# Mutations in an antibody Fv modelled against the pTKL SAM domain

The target was the SAM domain of pTKL, an inactive protein tyrosine kinase from Plasmodium falciparum: WSLREVIQWLMLCNVPVKWLISFYKNNITGDKLKYININTIRNELGIIAYGHAIKILQLIKNLQVM

The starting binder was an antibody Fv, numbered sequentially along each chain: VH: QVQLQQPGTELVNPGASLKMSCKTSGYIFPRDSMHWVKQTPGQGLEWIGAIILYNGHTSYSQKFKGKATLTTDTSSSTAYMQLSSLTSEDSAVYYCARETELGFSYWGQGTSVTVSS VL: QIVLTQSPSSLAVSVGEKVTLSCKSSQSLLLKANQKSALAWYQQKSGRSPKLLLHWASTRASGVPDRFTGSGSGTDFTLTISSVKAEDLAVYYCQQYFDLPYTFGGGTKLEIK

Every structure and binding outcome described here was computed rather than measured.

The site centred on the target helix carrying Tyr50, Gly51, His52, Ile54, Lys55 and Gln58. The heavy chain covered this helix and reached target Lys18, while the light chain mainly held the target stretch from Arg42 to Ile48. Each trial was built on the incumbent, the best design up to that point.

## Target His52 and Tyr50

Trial 1 made heavy-chain D32Y/E101S. Asp32 had hydrogen-bonded to target His52, while Glu101 lay against that histidine and formed a salt bridge with target Lys18. As a result of these mutations, predicted affinity decreased. No reliable pose emerged, but removing both carboxylates plausibly cost the polar pairings on this edge.

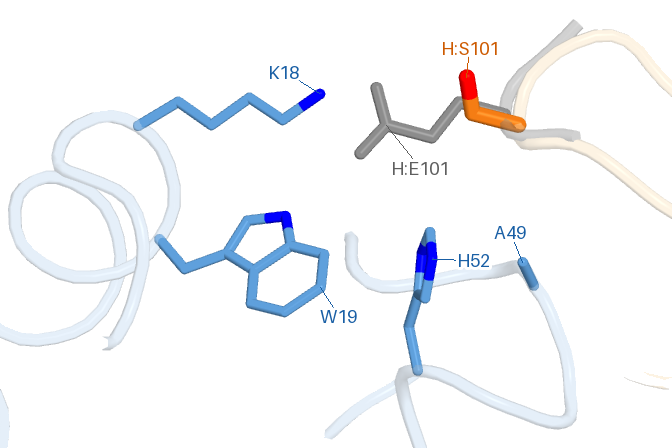
Heavy-chain E101S near target Lys18 and His52, with the old side chain gray, the new one orange and target residues blue. Here and below, any dashes link polar atoms that lie close in one sampled model; a bond that most other predictions lack is treated as absent in the text.

Trial 2 made heavy-chain S33N/I52M/T58M. Ile52 had packed against target Tyr50, Gly51 and Ile54; Ser33 grazed the first two, and Thr58 only the tyrosine. If these mutations were made, binding would probably be severely compromised. The complex could not be modelled with confidence. Glycine lets a partner approach the helix closely, so longer side chains may have lacked room.

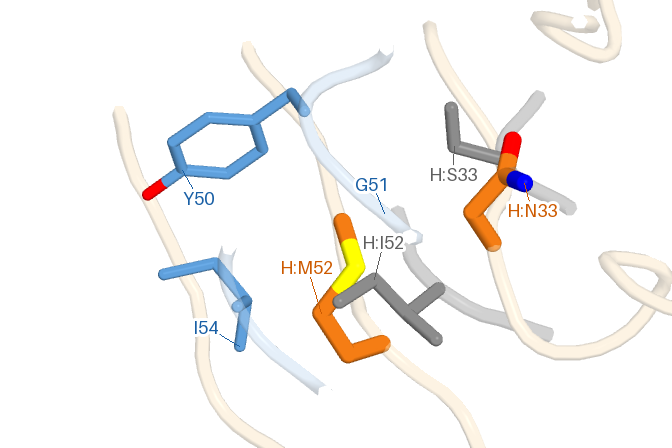
Heavy-chain I52M and S33N beside target Tyr50, Gly51 and Ile54.

## Target Arg42 to Leu45 and the heavy-chain contacts

Trial 3 combined heavy-chain N55H with light-chain A33N. Asn55 had only brushed target Gln58, whereas Ala33 made a backbone hydrogen bond with target Asn43 and rested on target Glu44 and Leu45. Against the target, this variant was predicted to perform worse than the incumbent. Its pose was uncertain, though a polar amide may have been a poor neighbour for the leucine.

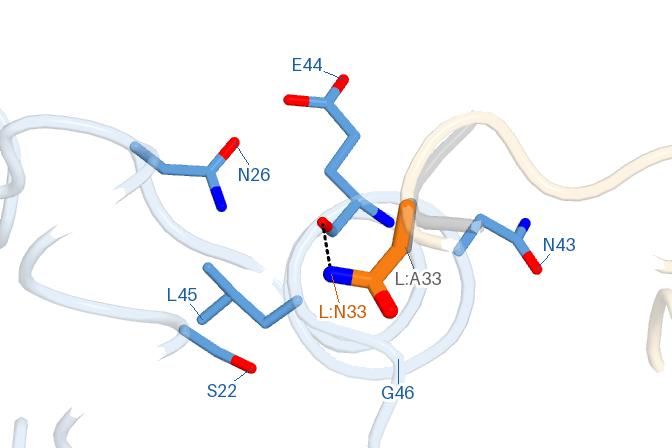
Light-chain A33N near target Asn43, Glu44 and Leu45.

Trial 4 combined heavy-chain Y54R with light-chain Y97N/F98L. Tyr54 had hydrogen-bonded to target Gln58. Both light-chain residues bonded to target Arg42 through their backbones, with Tyr97 lying on target Ile48 and Phe98 on target Asn43. Were the binder to take on these mutations, the expected result would be a loss of affinity. No dependable pose showed which of the three lost rings mattered, though Arg54 may also have been repelled by nearby target Lys55.

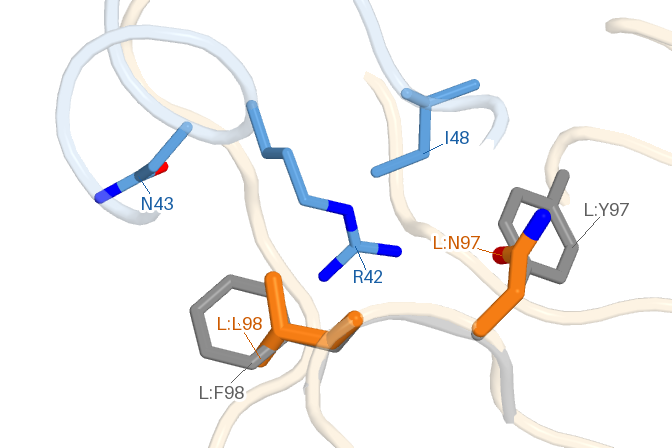
Light-chain Y97N/F98L overlaid on the incumbent's pose, with target Arg42, Asn43 and Ile48.

Trial 5 made heavy-chain N55S/T100Y, at residues that had only skimmed target Gln58 and Ala49, respectively. Predicted affinity held, and the incumbent stayed. Ser55 made no lasting contact, while the backbones of heavy-chain Tyr100 and Ser59 gained hydrogen bonds to target His52 and Tyr50, respectively. The new ring found no packing partner, which may explain the lack of benefit.

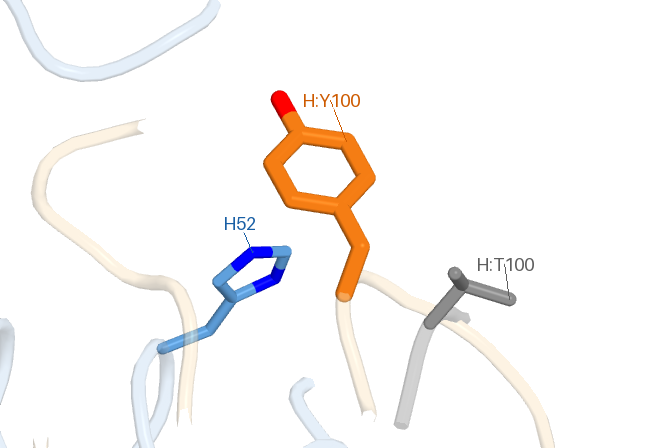
Heavy-chain T100Y near target His52.

Trial 6 combined heavy-chain E99L with light-chain A33L. Glu99 had packed on target Ala49 and hydrogen-bonded to the backbone of target Tyr50; Ala33 adjoined target Asn43 to Leu45. With these mutations, binding would probably be greatly weakened. The pose was unresolved. Leucine cannot accept a side-chain hydrogen bond, so a backbone amide at the start of the target helix may have lost its partner.

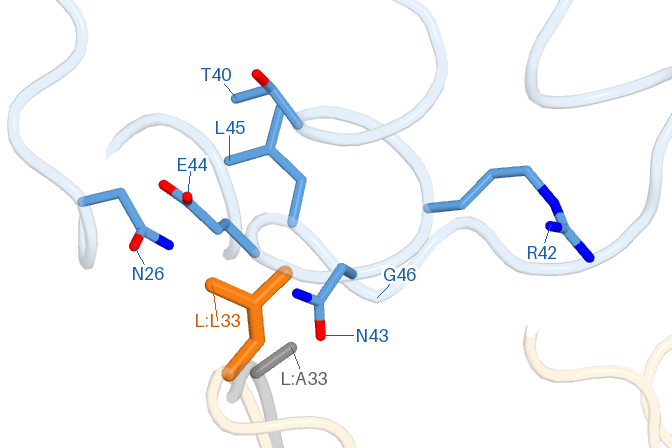
Light-chain A33L overlaid on the incumbent's pose, with target Asn43, Glu44 and Leu45.

Trial 7 combined heavy-chain D32N with light-chain A33I/Y97R. The original residues had engaged target His52, Asn43 to Leu45, and Arg42 and Ile48, respectively. The variant was predicted to perform on par with the incumbent and was not kept. Asn32 only grazed the histidine, and Arg97 preserved both of the tyrosine's contacts. Ile33 lost its backbone bond but packed against target Ser22 and Leu45, while light-chain Tyr102 gained a bond to the backbone of target Ile48. Gains and losses apparently balanced, and bulk alone was evidently no obstacle at light-chain position 33.

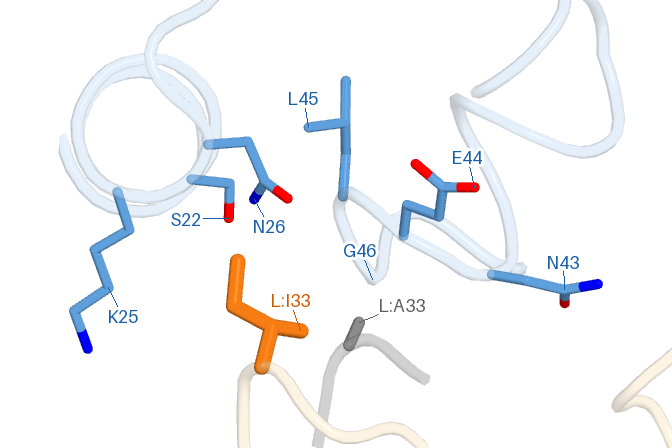
Light-chain A33I among target Ser22, Asn43 and Leu45.

## Around target Tyr50 and Arg42

Trial 8 made heavy-chain S33Y/N55Y/S59V. Ser59 had packed on target Tyr50, Ser33 lightly touched target Tyr50 and Gly51, and Asn55 sat at the edge of target Gln58. Were the binder to adopt these mutations, the predicted result would be a large loss of affinity. No credible pose was found. As in trial 2, enlarging Ser33 may have crowded the helix.

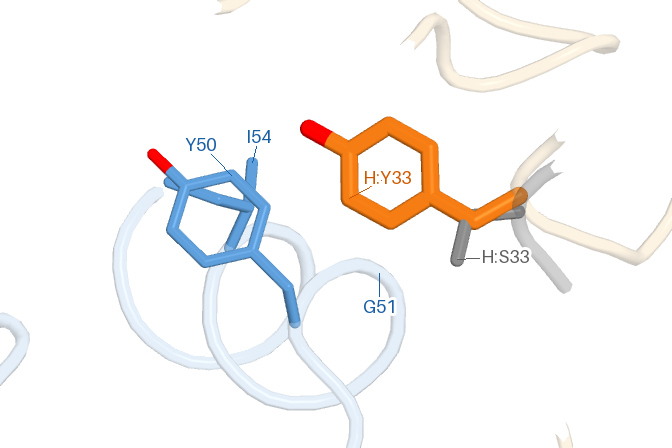
Heavy-chain S33Y beside target Tyr50, Gly51 and Ile54.

Trial 9 paired heavy-chain N55Q, at the marginal contact with target Gln58, with light-chain Y97H, whose tyrosine had engaged target Arg42 and Ile48. Computed affinity was essentially unchanged, so the incumbent remained. Gln55 hydrogen-bonded to the target glutamine, while His97 kept the backbone bond to the arginine but no longer packed on the isoleucine. The two effects may have cancelled.

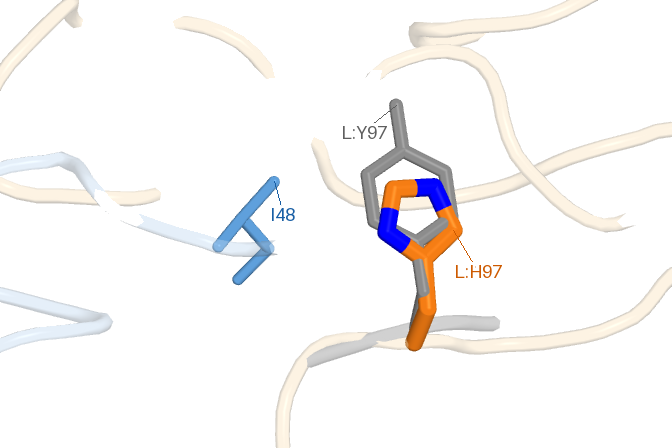
Light-chain Y97H near target Ile48.

Trial 10 made heavy-chain I52E/E101I. Ile52 had covered target Tyr50, Gly51 and Ile54, and Glu101 had paired with target Lys18. If these mutations were made, binding would probably be badly impaired. Although the pose was uncertain, placing a charge on a nonpolar patch while removing a salt bridge offered a likely explanation.

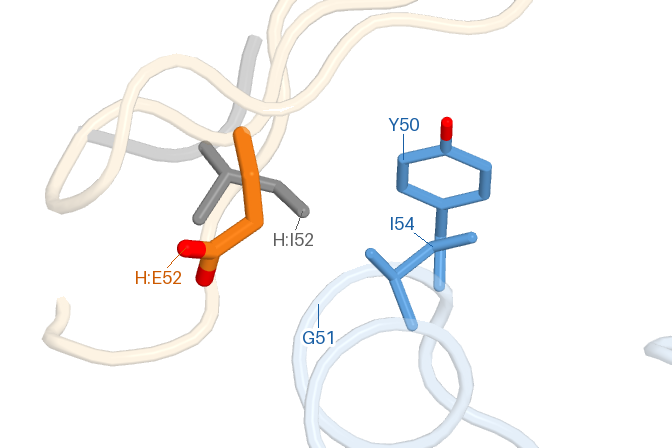
Heavy-chain I52E facing target Tyr50, Gly51 and Ile54.

Trial 11 combined heavy-chain S59K with light-chain L30Y. Ser59 had rested against target Tyr50, and Leu30 had scarcely reached target Asn43. The variant was predicted to perform worse than the incumbent. It gave no trustworthy pose, but lysine, like valine before it, may have fitted poorly where serine met the target ring.

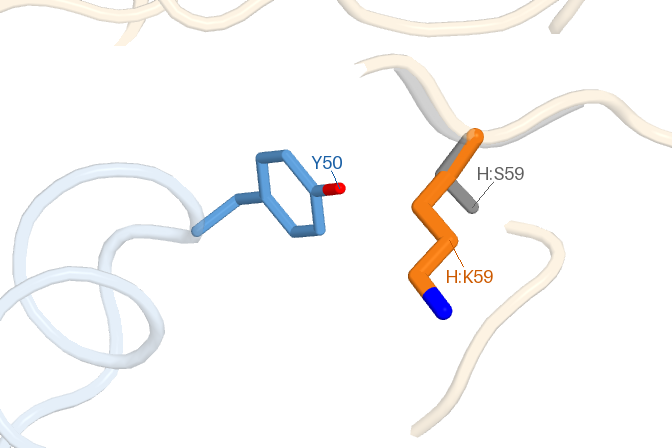
Heavy-chain S59K overlaid on the incumbent's pose, with target Tyr50.

Trial 12 made light-chain D99N/Y102T. Tyr102 had hydrogen-bonded to target Arg42, which Asp99 touched only slightly. Were the binder to carry this pair, a large drop in affinity would be expected. The pose was not established. Threonine was probably too short to reach the arginine, and neutralising the aspartate may have removed a longer-range attraction.

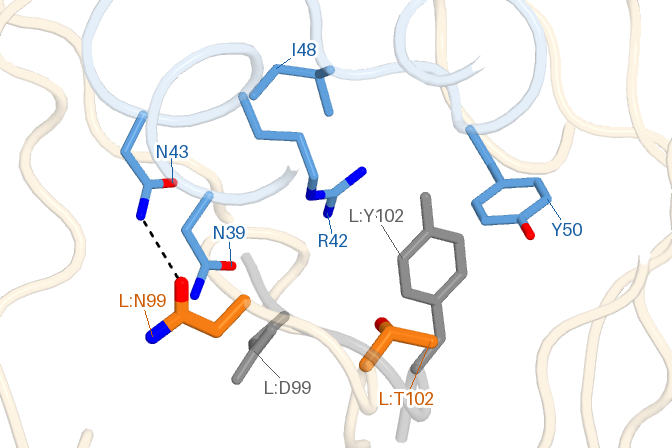
Light-chain D99N/Y102T near target Arg42, Asn43 and Ile48.

## CDR-H1, CDR-L1 and neighbouring loops

Trial 13 combined heavy-chain R31W with light-chain F98Y. Arg31 had lain against target Lys55, and Phe98 had contacted target Arg42 and Asn43. As a result of these mutations, predicted affinity increased, and the variant became the incumbent. Trp31 packed against target Val15, Pro16, Trp19 and Lys55, and its backbone bonded to that of target His52, against which heavy-chain Phe29 now rested. Tyr98 kept only the backbone bond to the arginine. Covering a hydrophobic patch with an indole, while removing a positive charge beside a lysine, was the likeliest explanation, although neither mutation was tested alone.

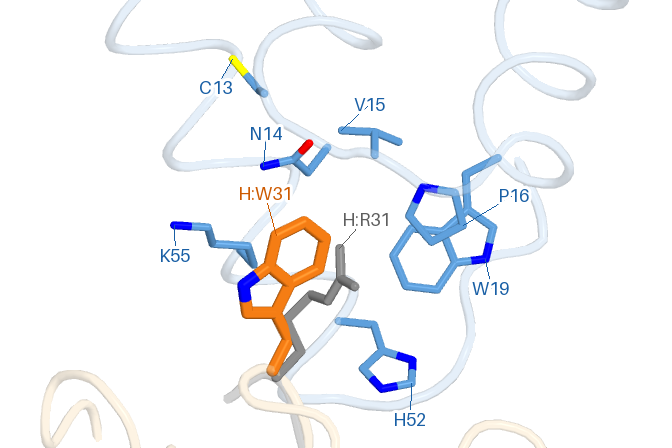
Heavy-chain R31W with target Val15, Pro16, Trp19, His52 and Lys55.

Trial 14 made heavy-chain F29L/D32T. Both residues had engaged target His52, Phe29 by packing and Asp32 by a hydrogen bond. With these mutations, binding would probably be compromised. Neither replacement held a stable contact. Heavy-chain Trp31 also lost target Val15, and heavy-chain Ser33 lost the bond it made in the incumbent to the backbone of target Gly51, suggesting that the loop had loosened.

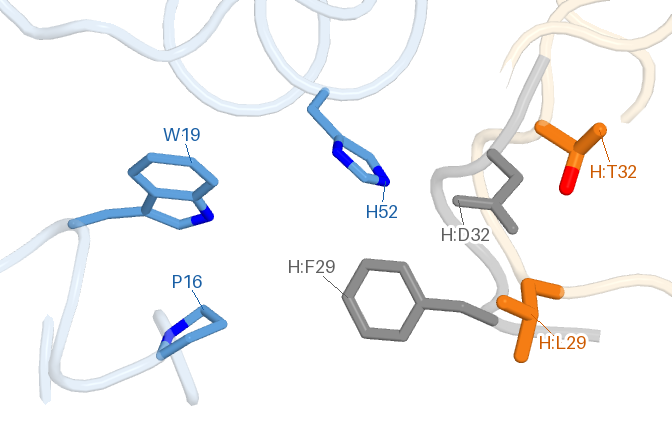
Heavy-chain F29L/D32T near target Pro16, Trp19 and His52.

Trial 15 made heavy-chain W31Y/S33N/N55T. Trp31 had covered the patch around target Trp19, while Ser33 and Asn55 hydrogen-bonded to target Gly51 and Gln58, respectively. The variant was predicted to perform far worse than the incumbent, and its pose was unreliable. The smaller ring may have covered less surface, and once again Ser33 had been enlarged close to the helix.

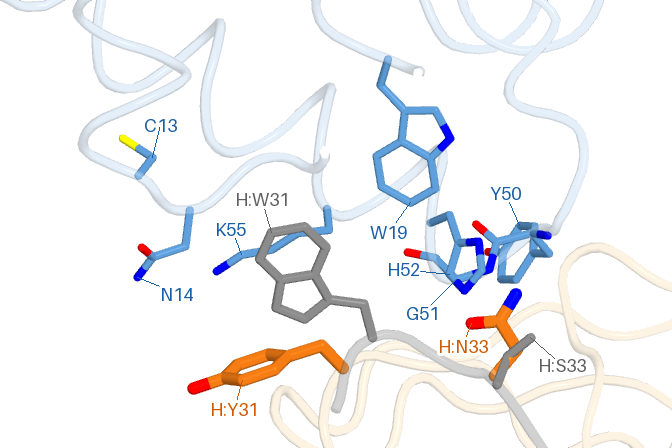
Heavy-chain W31Y/S33N overlaid on the incumbent's pose, with target Trp19, Gly51 and His52.

Trial 16 combined heavy-chain P30R/E101D with light-chain L30V. Only Glu101 had made a persistent contact, its salt bridge with target Lys18. Were the binder to take on these mutations, the predicted result would be an improvement in binding, and all three were carried forward. Asp101 kept the bridge, Arg30 remained out of contact, and Val30 grazed target Asn43. Heavy-chain Phe29 gained packing on target Trp19, and light-chain Lys32 gained packing and a backbone bond with target Asn43. The benefit may have come indirectly from better-seated loops.

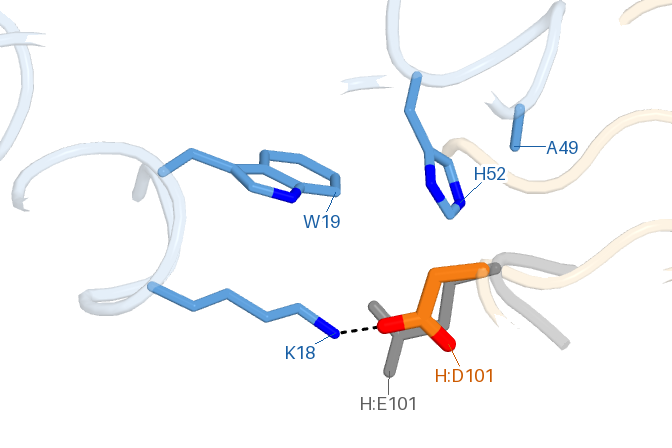
Heavy-chain E101D near target Lys18, Trp19 and His52.

Trial 17 restored two starting residues through heavy-chain W31R and light-chain Y98F. Trp31 had contacted target Val15, Pro16, Trp19 and Lys55, and the Tyr98 backbone had bonded to target Arg42. Predicted affinity decreased. Phe98 kept that bond, but Arg31 retained only target Trp19. Heavy-chain Phe29 also lost that tryptophan, and heavy-chain Tyr54 lost its bond to target Gln58. These changes pointed to the indole as the more important residue, without isolating it.

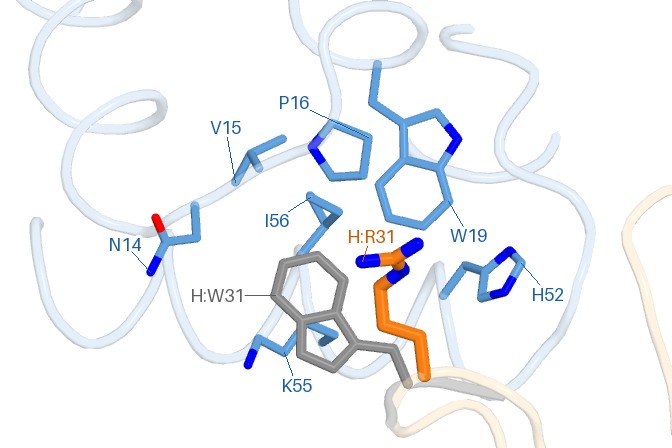
Heavy-chain W31R with target Val15, Pro16, Trp19 and Lys55.

Trial 18 combined heavy-chain Y54M/T58I with light-chain L31G. Tyr54 had packed on target Lys55 and bonded to target Gln58, Thr58 had grazed target Tyr50, and Leu31 had lain on target Asn43 and Ile48. If these mutations were made, binding would probably be much weaker. All three replacements made only glancing contacts. Heavy-chain Ile52 also lost target Tyr50, and light-chain Lys32 loosened its hold on target Asn43, so both flanks appeared to have lost support.

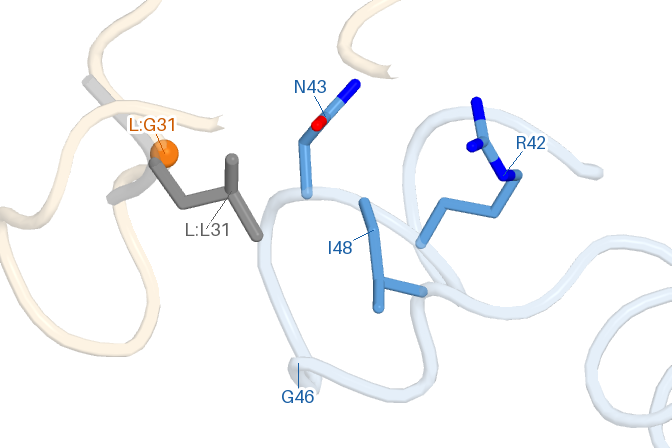
Light-chain L31G near target Arg42, Asn43 and Ile48.

## The interface as a whole

The best design, from trial 16, carried heavy-chain P30R/R31W/E101D and light-chain L30V/F98Y. It was predicted to bind far better than the starting Fv, with moderate confidence in the modelled interface.

Its sequence was: VH: QVQLQQPGTELVNPGASLKMSCKTSGYIFRWDSMHWVKQTPGQGLEWIGAIILYNGHTSYSQKFKGKATLTTDTSSSTAYMQLSSLTSEDSAVYYCARETDLGFSYWGQGTSVTVSS VL: QIVLTQSPSSLAVSVGEKVTLSCKSSQSLVLKANQKSALAWYQQKSGRSPKLLLHWASTRASGVPDRFTGSGSGTDFTLTISSVKAEDLAVYYCQQYYDLPYTFGGGTKLEIK

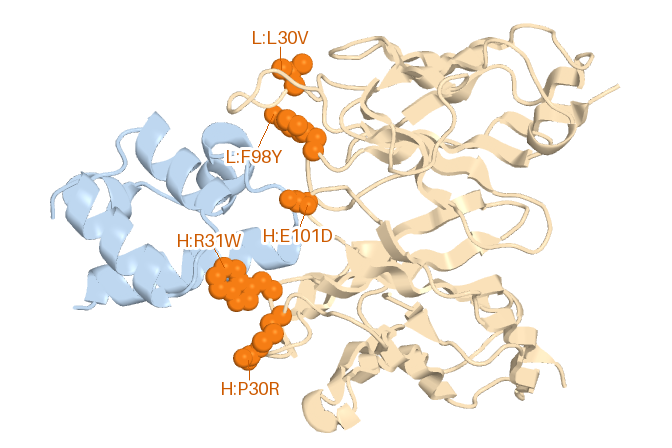
The final complex, with the target pale blue, the binder pale orange and side chains differing from the start shown as orange spheres.

Because mutations always came in groups, the preferences at single positions remained inferences. On the heavy chain, the predictions favoured tryptophan at 31 over target Val15, Pro16 and Trp19, with Phe29 and Asp32 holding target His52 and an acid at 101 facing target Lys18. Along the target helix, they favoured small serines at 33 and 59, nonpolar Ile52, Glu99 bonding to the backbone, and Tyr54 reaching target Gln58.

On the light chain, they favoured Leu31 against target Ile48, backbone bonds from CDR-L1 to target Asn43, and Tyr102 with nearby Asp99 at target Arg42. Light-chain position 97 and heavy-chain position 55 accepted some substitutions without predicted gain. The predictions argued against crowding target Tyr50 and Gly51, putting charge on that patch, removing the acids facing target Lys18 and the helix backbone, and trimming the side chains that covered the flanks.